The target is the prevent-host-death protein from Aureimonas, possibly a single domain of it: MFVPKGDEHLTLADCARAKRNCALLIKARGKVPILLEIWEDIKAFERQLMNNDNLDLEVEMALRGAA

The starting binder is a nanobody, numbered sequentially along its chain: QVQLQESGGGLVQAGGSLTLSCAVSGLESDNYVGGWFRQAPGKEREFVAAILVLLEQTYYTDSVKGRFTISRDNAKNTVFLQMNSLKPEDTAVYYCAALAKIPFGAFIRAENYDYWGQGTQVTVSS

Computed backbone of the complex, before any changes:
């Protein structure tokens, strides 16, 4: 699991920008293996960011419930 | 054999500018990440900036956004870090690094980089 330090983190907006540029290259050069690998890497990282956000929300809800 | 050679470090007054260069040799494709890290005495090596060469996208740590610009000269396979509005807290040894595979997100952590330069000292005086 990737957990960046403090203000050294990537966001969902960073993922969206990378996906857009990767998609442009796939359209221009075709479905070559390296571009498809990069596409899947961006999506995998995006899923990890979403899962971490969900966990943070779940932890906060549990802490409020304990009150 | 991949080699990275940094240049451009030195002593500069606060508010000044420097351009660091990193000559990259031995990488045969544009499918790599060029990164800059820095290390001040007693601290861990920290991420400064990265350029995903194939995607032509750049990323910066928050403390340098708007002041530093990473770029690459495609013809010479040289990665640059333009540093403007320098502050004393920017004082560090700056390292160029290269990551030959592009797992997205891996480029902000130093331990994921395959190749490193020897470092160049940047000292910002007040």
């Amino acid at each position: 699991m990737f957990v960046p330090k403090g203000d050294e983190h990537l966001t969902l907006a960073d993922c969206a920008r990378a996906k857009r540029n990767c998609a442009l290259l796939i359209k221009a050069r075709g479905k070559v293996p390296i571009l498809l690998e990069i596409w899947e890497d961006i999506k995998a990282f995006e899923r990890q960011l979403m899962n971490n956000d969900n966990l943070d929300l779940e932890v906060e809800m549990a802490l409020r419930g304990a009150a | 054999q991949v080699q990275l050679q940094e240049s451009g470090g030195g002593l500069v007054q606060a508010g000044g500018s420097l351009t660091l260069s990193c000559a990259v040799s031995g990488l045969e494709s544009d499918n790599y990440v060029g990164g800059w890290f820095r290390q001040a005495p007693g601290k861990e090596r920290e991420f400064v900036a990265a350029i995903l060469v194939l995607l032509e996208q750049t990323y910066y740590t928050d403390s340098v956004k708007g002041r530093f610009t990473i770029s690459r000269d495609n013809a010479k396979n040289t990665v640059f870090l333009q540093m403007n509005s320098l502050k004393p807290e920017d004082t560090a040894v700056y390292y160029c690094a290269a990551l030959a595979k592009i797992p997205f997100g891996a480029f902000i952590r130093a331990e994921n980089y395959d190749y490193w330069g020897q470092g160049t000292q940047v000292t910002v005086s007040s």

All structures and binding effects described here are computed, and none has been measured.

What happens when F104R, G105P and I108P enter the starting design's CDR3 loop?

Prediction: Binding is weaker, and the variant has no reliable pose. In the starting design, which remains the reference, Phe104 lies against target Cys15, Ala18, Asp41, Ile42 and Phe45. A charge in that largely nonpolar site could be costly, as could two prolines constraining the loop.

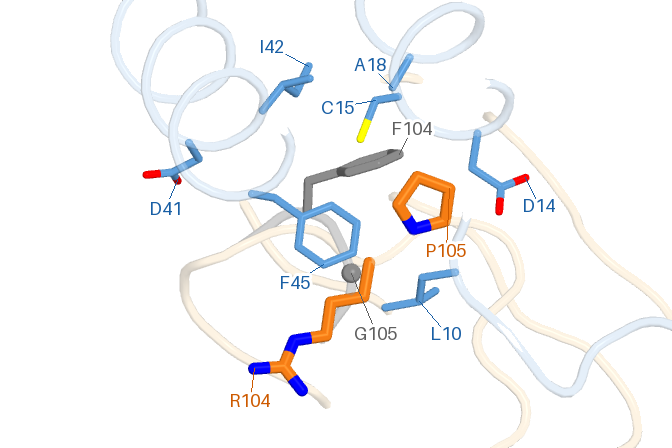
F104R and G105P near target Ala18, Ile42 and Phe45, with old side chains in gray, new ones in orange and target residues in blue. In every panel, a dashed line is a polar contact in that particular model; the text goes by what most predictions agree on, which may be fewer bonds.

How does the starting design respond to I102F, P103S and I108L?

Prediction: Computed binding goes up sharply, and this variant becomes the reference. Ile102 only grazes target Ile38 and Asp41, whereas Phe102 packs against both and Ile42. Leu108 extends its position's contact from target Leu10 to Glu8 and His9, while Ser103, like the proline, hardly meets the target.

Elsewhere, binder Leu54 reaches target Leu35, Thr61 hydrogen-bonds to target Glu8, and Phe104 gains a backbone hydrogen bond with target Asp41, though Leu55 loses one with target Asn21. Fuller packing probably helps, but no single replacement can take the credit.

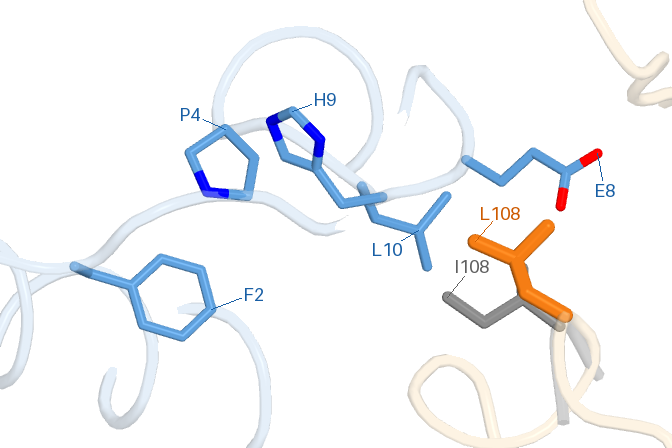
I108L beside target Glu8, His9 and Leu10.

What do three tyrosines, N31Y, F102Y and L108Y, do?

Prediction: Affinity decreases. In CDR1, Tyr31 touches target Ile34 just as asparagine does. Tyr102 keeps target Ile38 but loses Asp41 and Ile42, and Tyr108 trades target Glu8 and His9 for Pro4. The larger side chains may fit less closely together.

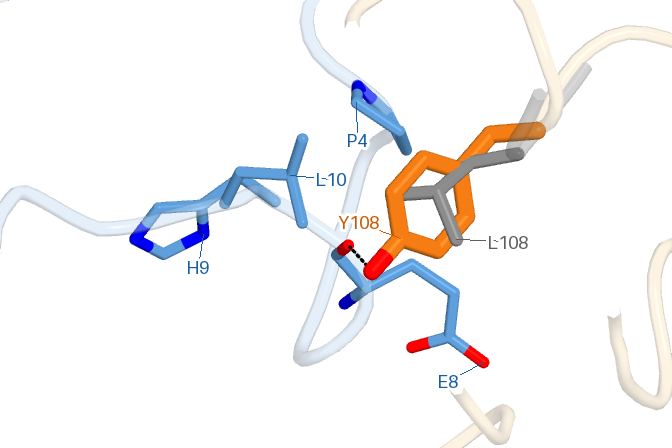
L108Y with target Pro4, Glu8, His9 and Leu10.

What is the effect of G105A in CDR3?

Prediction: Binding is essentially unchanged, so the reference keeps glycine. Gly105 only brushes target Leu10 and Phe45. Alanine's methyl group rests on Phe45, a contact that seems tolerated but brings no clear benefit.

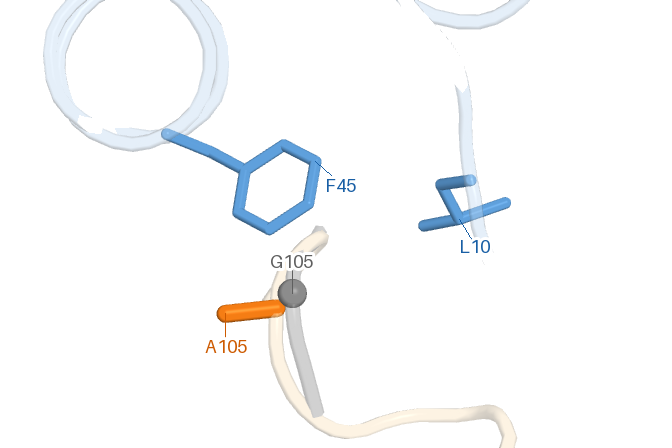
G105A next to target Leu10 and Phe45.

How do L55F, F102S and L108I fare together?

Prediction: Computed binding goes down steeply, with no dependable pose. In the reference, CDR2's Leu55 sits against target Asn21, Cys22 and Ile38, where a ring may be too bulky. Serine also removes the large nonpolar side chain at binder position 102, so there are several possible causes.

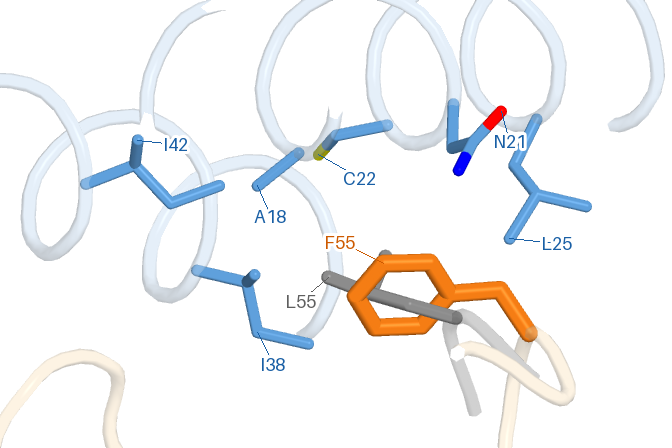
L55F among target Asn21, Cys22 and Ile38.

What follows from L54F, Y59I and F102V?

Prediction: Binding is much weaker. Phe54 expands leucine's contact with target Leu35 to include Arg29, Ile34 and Ile38. However, Ile59 loses tyrosine's contact with target Asp14, and Val102 merely skims target Asp41, giving up Ile38 and Ile42. The losses from the two smaller side chains plausibly outweigh the added packing.

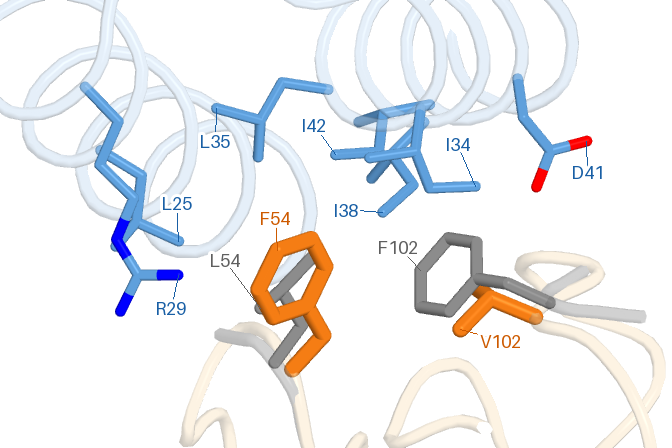
L54F and F102V with target Arg29, Ile34, Leu35, Ile38 and Asp41.

Does T58S in CDR2 make a difference?

Prediction: Affinity stays about level, and threonine is retained. Thr58 has a backbone hydrogen bond with target Arg17, while Ser58 makes only a faint contact there. Neither that bond nor threonine's methyl group appears essential.

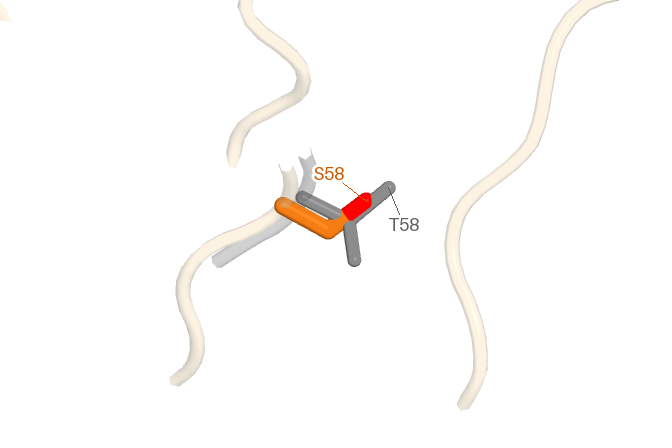
T58S, with no target residue close enough to be drawn.

What does G105V do?

Prediction: Affinity decreases. Valine packs on target Phe45, which glycine scarcely reaches, and binder Leu108 gains target Pro4. These contacts do not explain the decline. Since alanine is tolerated, valine's branched side chain may crowd the site or strain the loop.

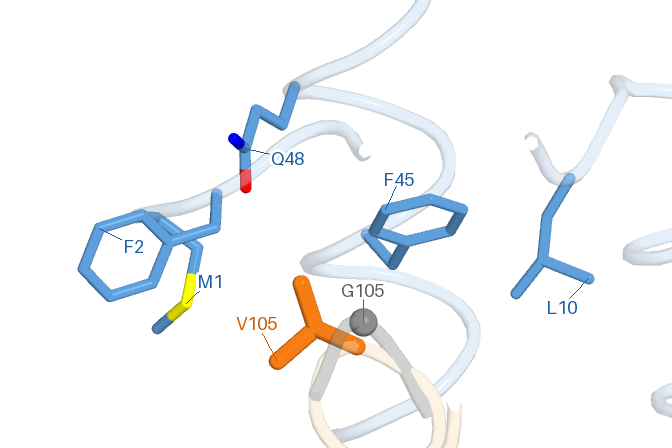
G105V near target Phe2, Leu10 and Phe45.

What comes of L55N?

Prediction: Computed binding goes down a long way. Leucine's contacts with target Asn21, Cys22 and Ile38 disappear, and asparagine touches Leu25 instead. Binder Thr61 also loses its hydrogen bond to target Glu8, and Phe102 its contact with target Asp41. Asparagine is close to leucine in size, so its polar amide is the likely mismatch.

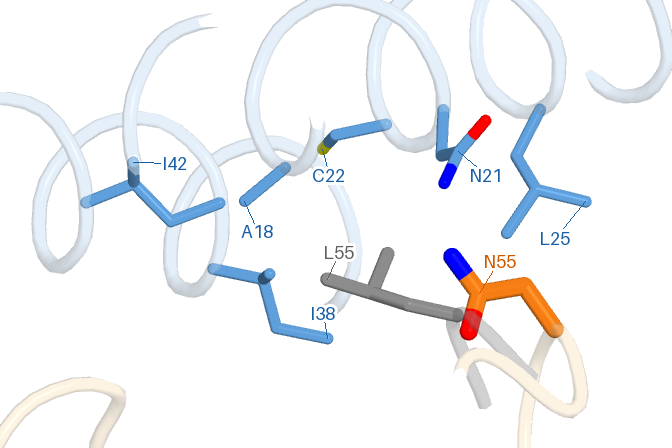
L55N with target Asn21, Cys22, Leu25 and Ile38.

How does L108I behave alone?

Prediction: Binding holds roughly steady, and leucine stays. Isoleucine keeps target Glu8 and His9 while losing Leu10. Either isomer seems adequate, which suggests that the earlier large gain owes more to the replacements at binder positions 102 and 103.

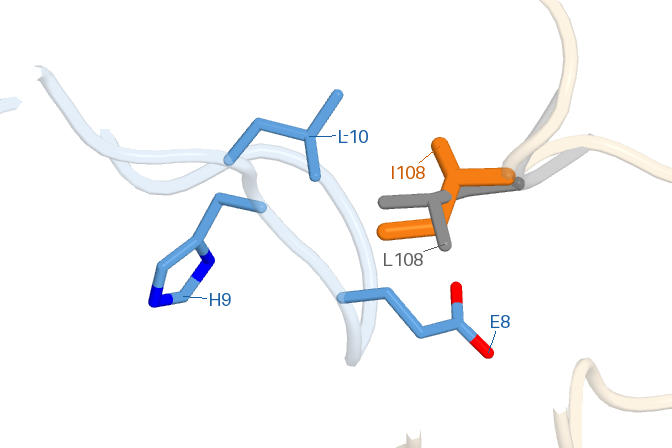
L108I beside target Glu8, His9 and Leu10.

What happens with F104M?

Prediction: Affinity increases, and Met104 joins the reference. Methionine keeps phenylalanine's contacts with target Leu10, Asp14, Cys15, Ala18, Ile42 and Phe45, along with the backbone hydrogen bond to Asp41. Binder Gln57 and Tyr59 gain hydrogen bonds to the target backbone at Ala18 and Asp14, respectively. A flexible nonpolar chain may fit between the target's helices more easily than a rigid ring, letting CDR2 settle.

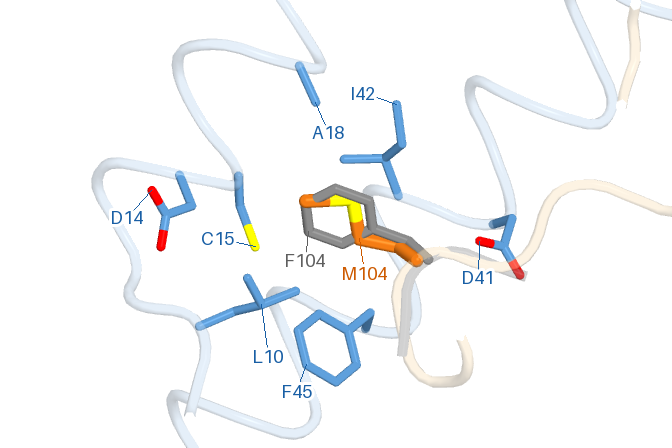
F104M among target Leu10, Cys15, Ala18, Ile42 and Phe45.

What do M104R, G105Y and F107T do to this reference?

Prediction: Binding is far weaker, and no trustworthy pose emerges. Arginine puts a charge in methionine's mostly nonpolar site, tyrosine adds bulk where even valine is unfavorable, and threonine removes the ring that rests on target Leu10. Any of these could contribute.

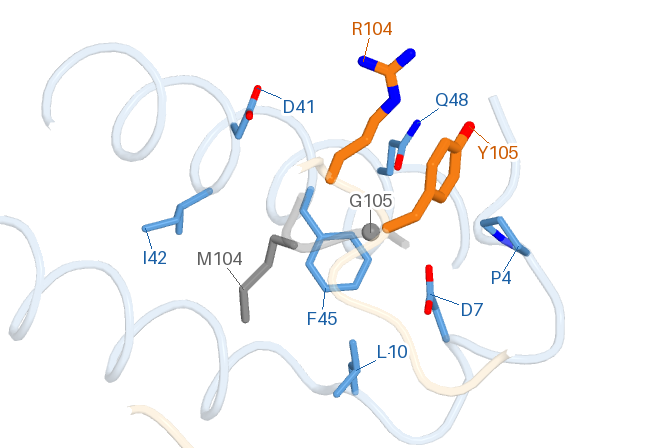
M104R and G105Y near target Leu10, Asp41, Ile42 and Phe45.

And the combination of M104T, G105R and L108W?

Prediction: Affinity decreases greatly, again without a credible pose. Threonine is probably too short and polar to cover methionine's site between target Cys15 and Ile42. Arginine and tryptophan meanwhile demand much more room than the glycine and leucine they replace.

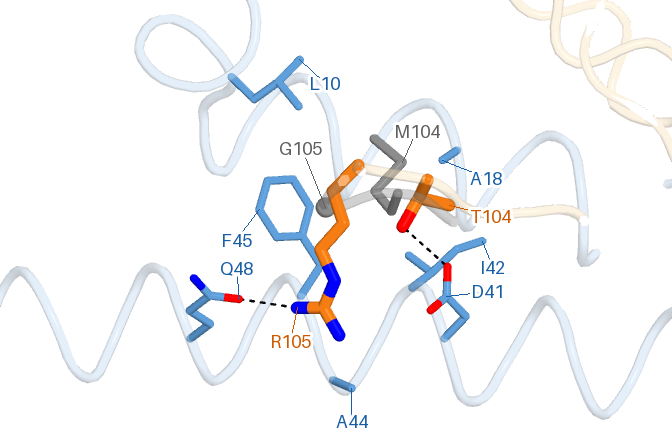
M104T and G105R near target Ala18, Ile42 and Phe45.

Where do L55I, F102Y and S103R lead?

Prediction: Computed binding goes down. Ile55 adds target Leu25 and swaps packing on Asn21 for a backbone hydrogen bond. Tyr102 keeps phenylalanine's contacts this time, Arg103 stays marginal, and binder Lys101 forms a salt bridge with target Glu37. Yet binder Met104 loses target Ala18 and Ile42, and Tyr59 loses its hydrogen bond to target Asp14. Looser packing around Met104 may cost more than the new polar contacts return.

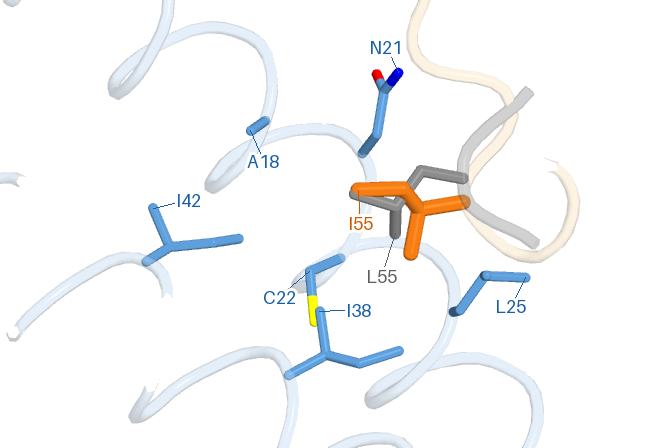
L55I with target Ala18, Asn21, Cys22, Leu25 and Ile38.

What is the result of Q57T in CDR2?

Prediction: Binding is stronger, and Thr57 is carried forward. Threonine preserves glutamine's packing on target Arg17 and hydrogen bond to Asn21, but gives up both packing and hydrogen bonding with Ala18. Binder Tyr59 and Met104 also lose contact with target Leu10 and Asp14, respectively. The contacts do not account for the gain, though a shorter side chain may sacrifice less freedom on binding.

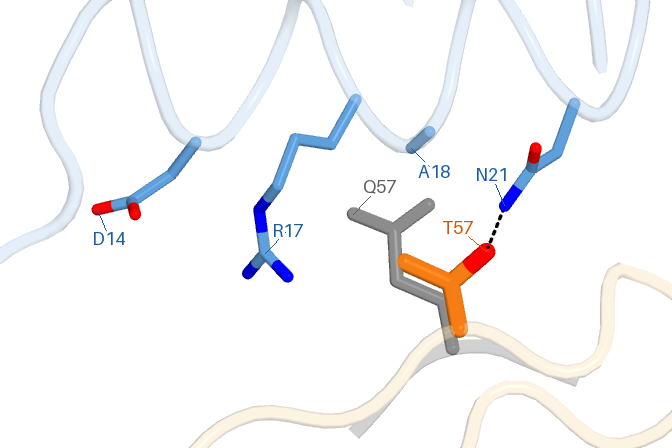
Q57T beside target Arg17, Ala18 and Asn21.

How do L55I, G105A and F107I work together?

Prediction: Affinity decreases. Ile55 keeps leucine's partners and adds target Leu25 and a backbone hydrogen bond with Asn21. Ala105 meets target Phe45, and Ile107 takes over phenylalanine's contact with target Leu10, which binder Met104 loses. The contacts offer no clear cause. Alanine alone is neutral in an earlier reference, so suspicion falls on the two isoleucines.

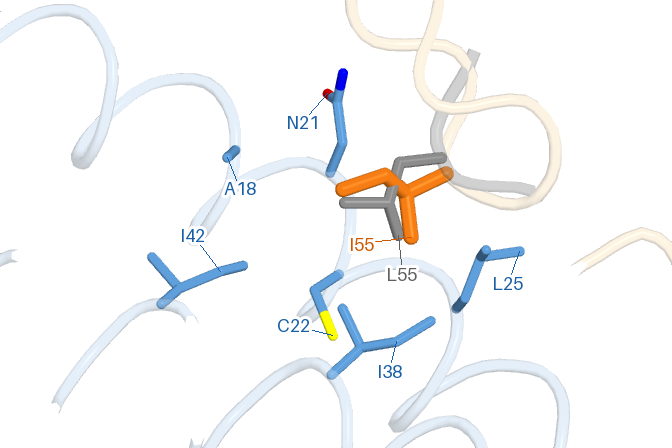
L55I among target Ala18, Asn21, Cys22, Leu25 and Ile38.

What does L55F do by itself?

Prediction: Computed binding goes down drastically, and no convincing pose is found. Leucine nestles among target Ala18, Asn21, Cys22 and Ile38. Phenylalanine is also nonpolar, so size and shape are the likely obstacles. Together with the asparagine result, this suggests a snug site that needs a compact hydrophobic side chain.

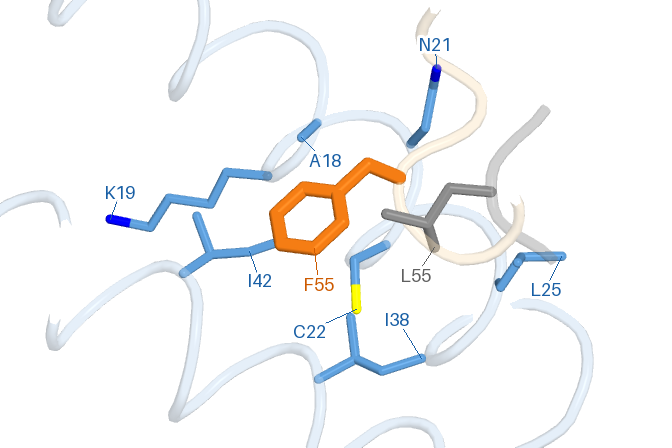
L55F near target Ala18, Asn21, Cys22 and Ile38, with the variant laid onto the earlier design's pose.

The best design overall carries I102F, P103S, I108L, F104M and Q57T. Its predicted binding is far stronger than the starting design's, with moderate confidence in the modelled interface.

Its sequence is: QVQLQESGGGLVQAGGSLTLSCAVSGLESDNYVGGWFRQAPGKEREFVAAILVLLETTYYTDSVKGRFTISRDNAKNTVFLQMNSLKPEDTAVYYCAALAKFSMGAFLRAENYDYWGQGTQVTVSS

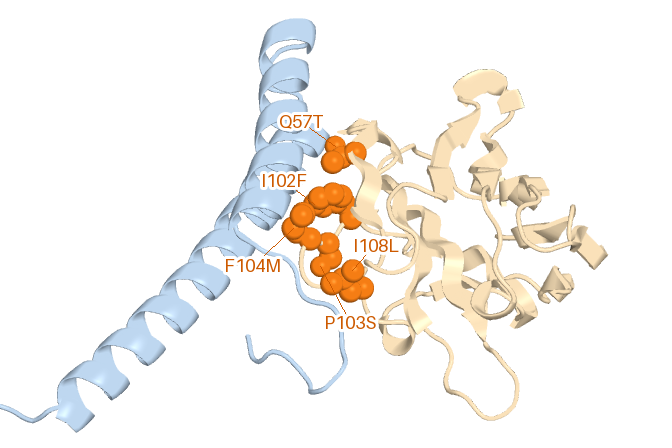
The final complex, with the target in pale blue, the binder in pale orange and side chains that differ from the start as orange spheres.

For this target, the predictions favor well-fitted nonpolar side chains against its helices. Three binder positions appear to carry the interface: leucine at 55 against target Ala18, Cys22 and Ile38; phenylalanine at 102 over target Ile38, Asp41 and Ile42; and flexible methionine at 104 among target Cys15, Ala18, Ile42 and Phe45. The evidence for 102 comes only from combined replacements.

Around these, the predictions favor a short polar threonine at binder position 57, hydrogen-bonded to target Asn21, glycine or alanine at 105, and leucine or isoleucine at 108 beside target Glu8 and His9. Binder Tyr59 and Phe107 are worth keeping against target Asp14 and Leu10, though neither is tested alone.

The clearest things to avoid are phenylalanine or asparagine at binder position 55 and valine at 105. Variants with small residues at 102, arginine or threonine at 104, or bulky residues at 105 also have weaker predicted binding, always alongside other replacements. Extra contacts alone do not ensure higher predicted affinity.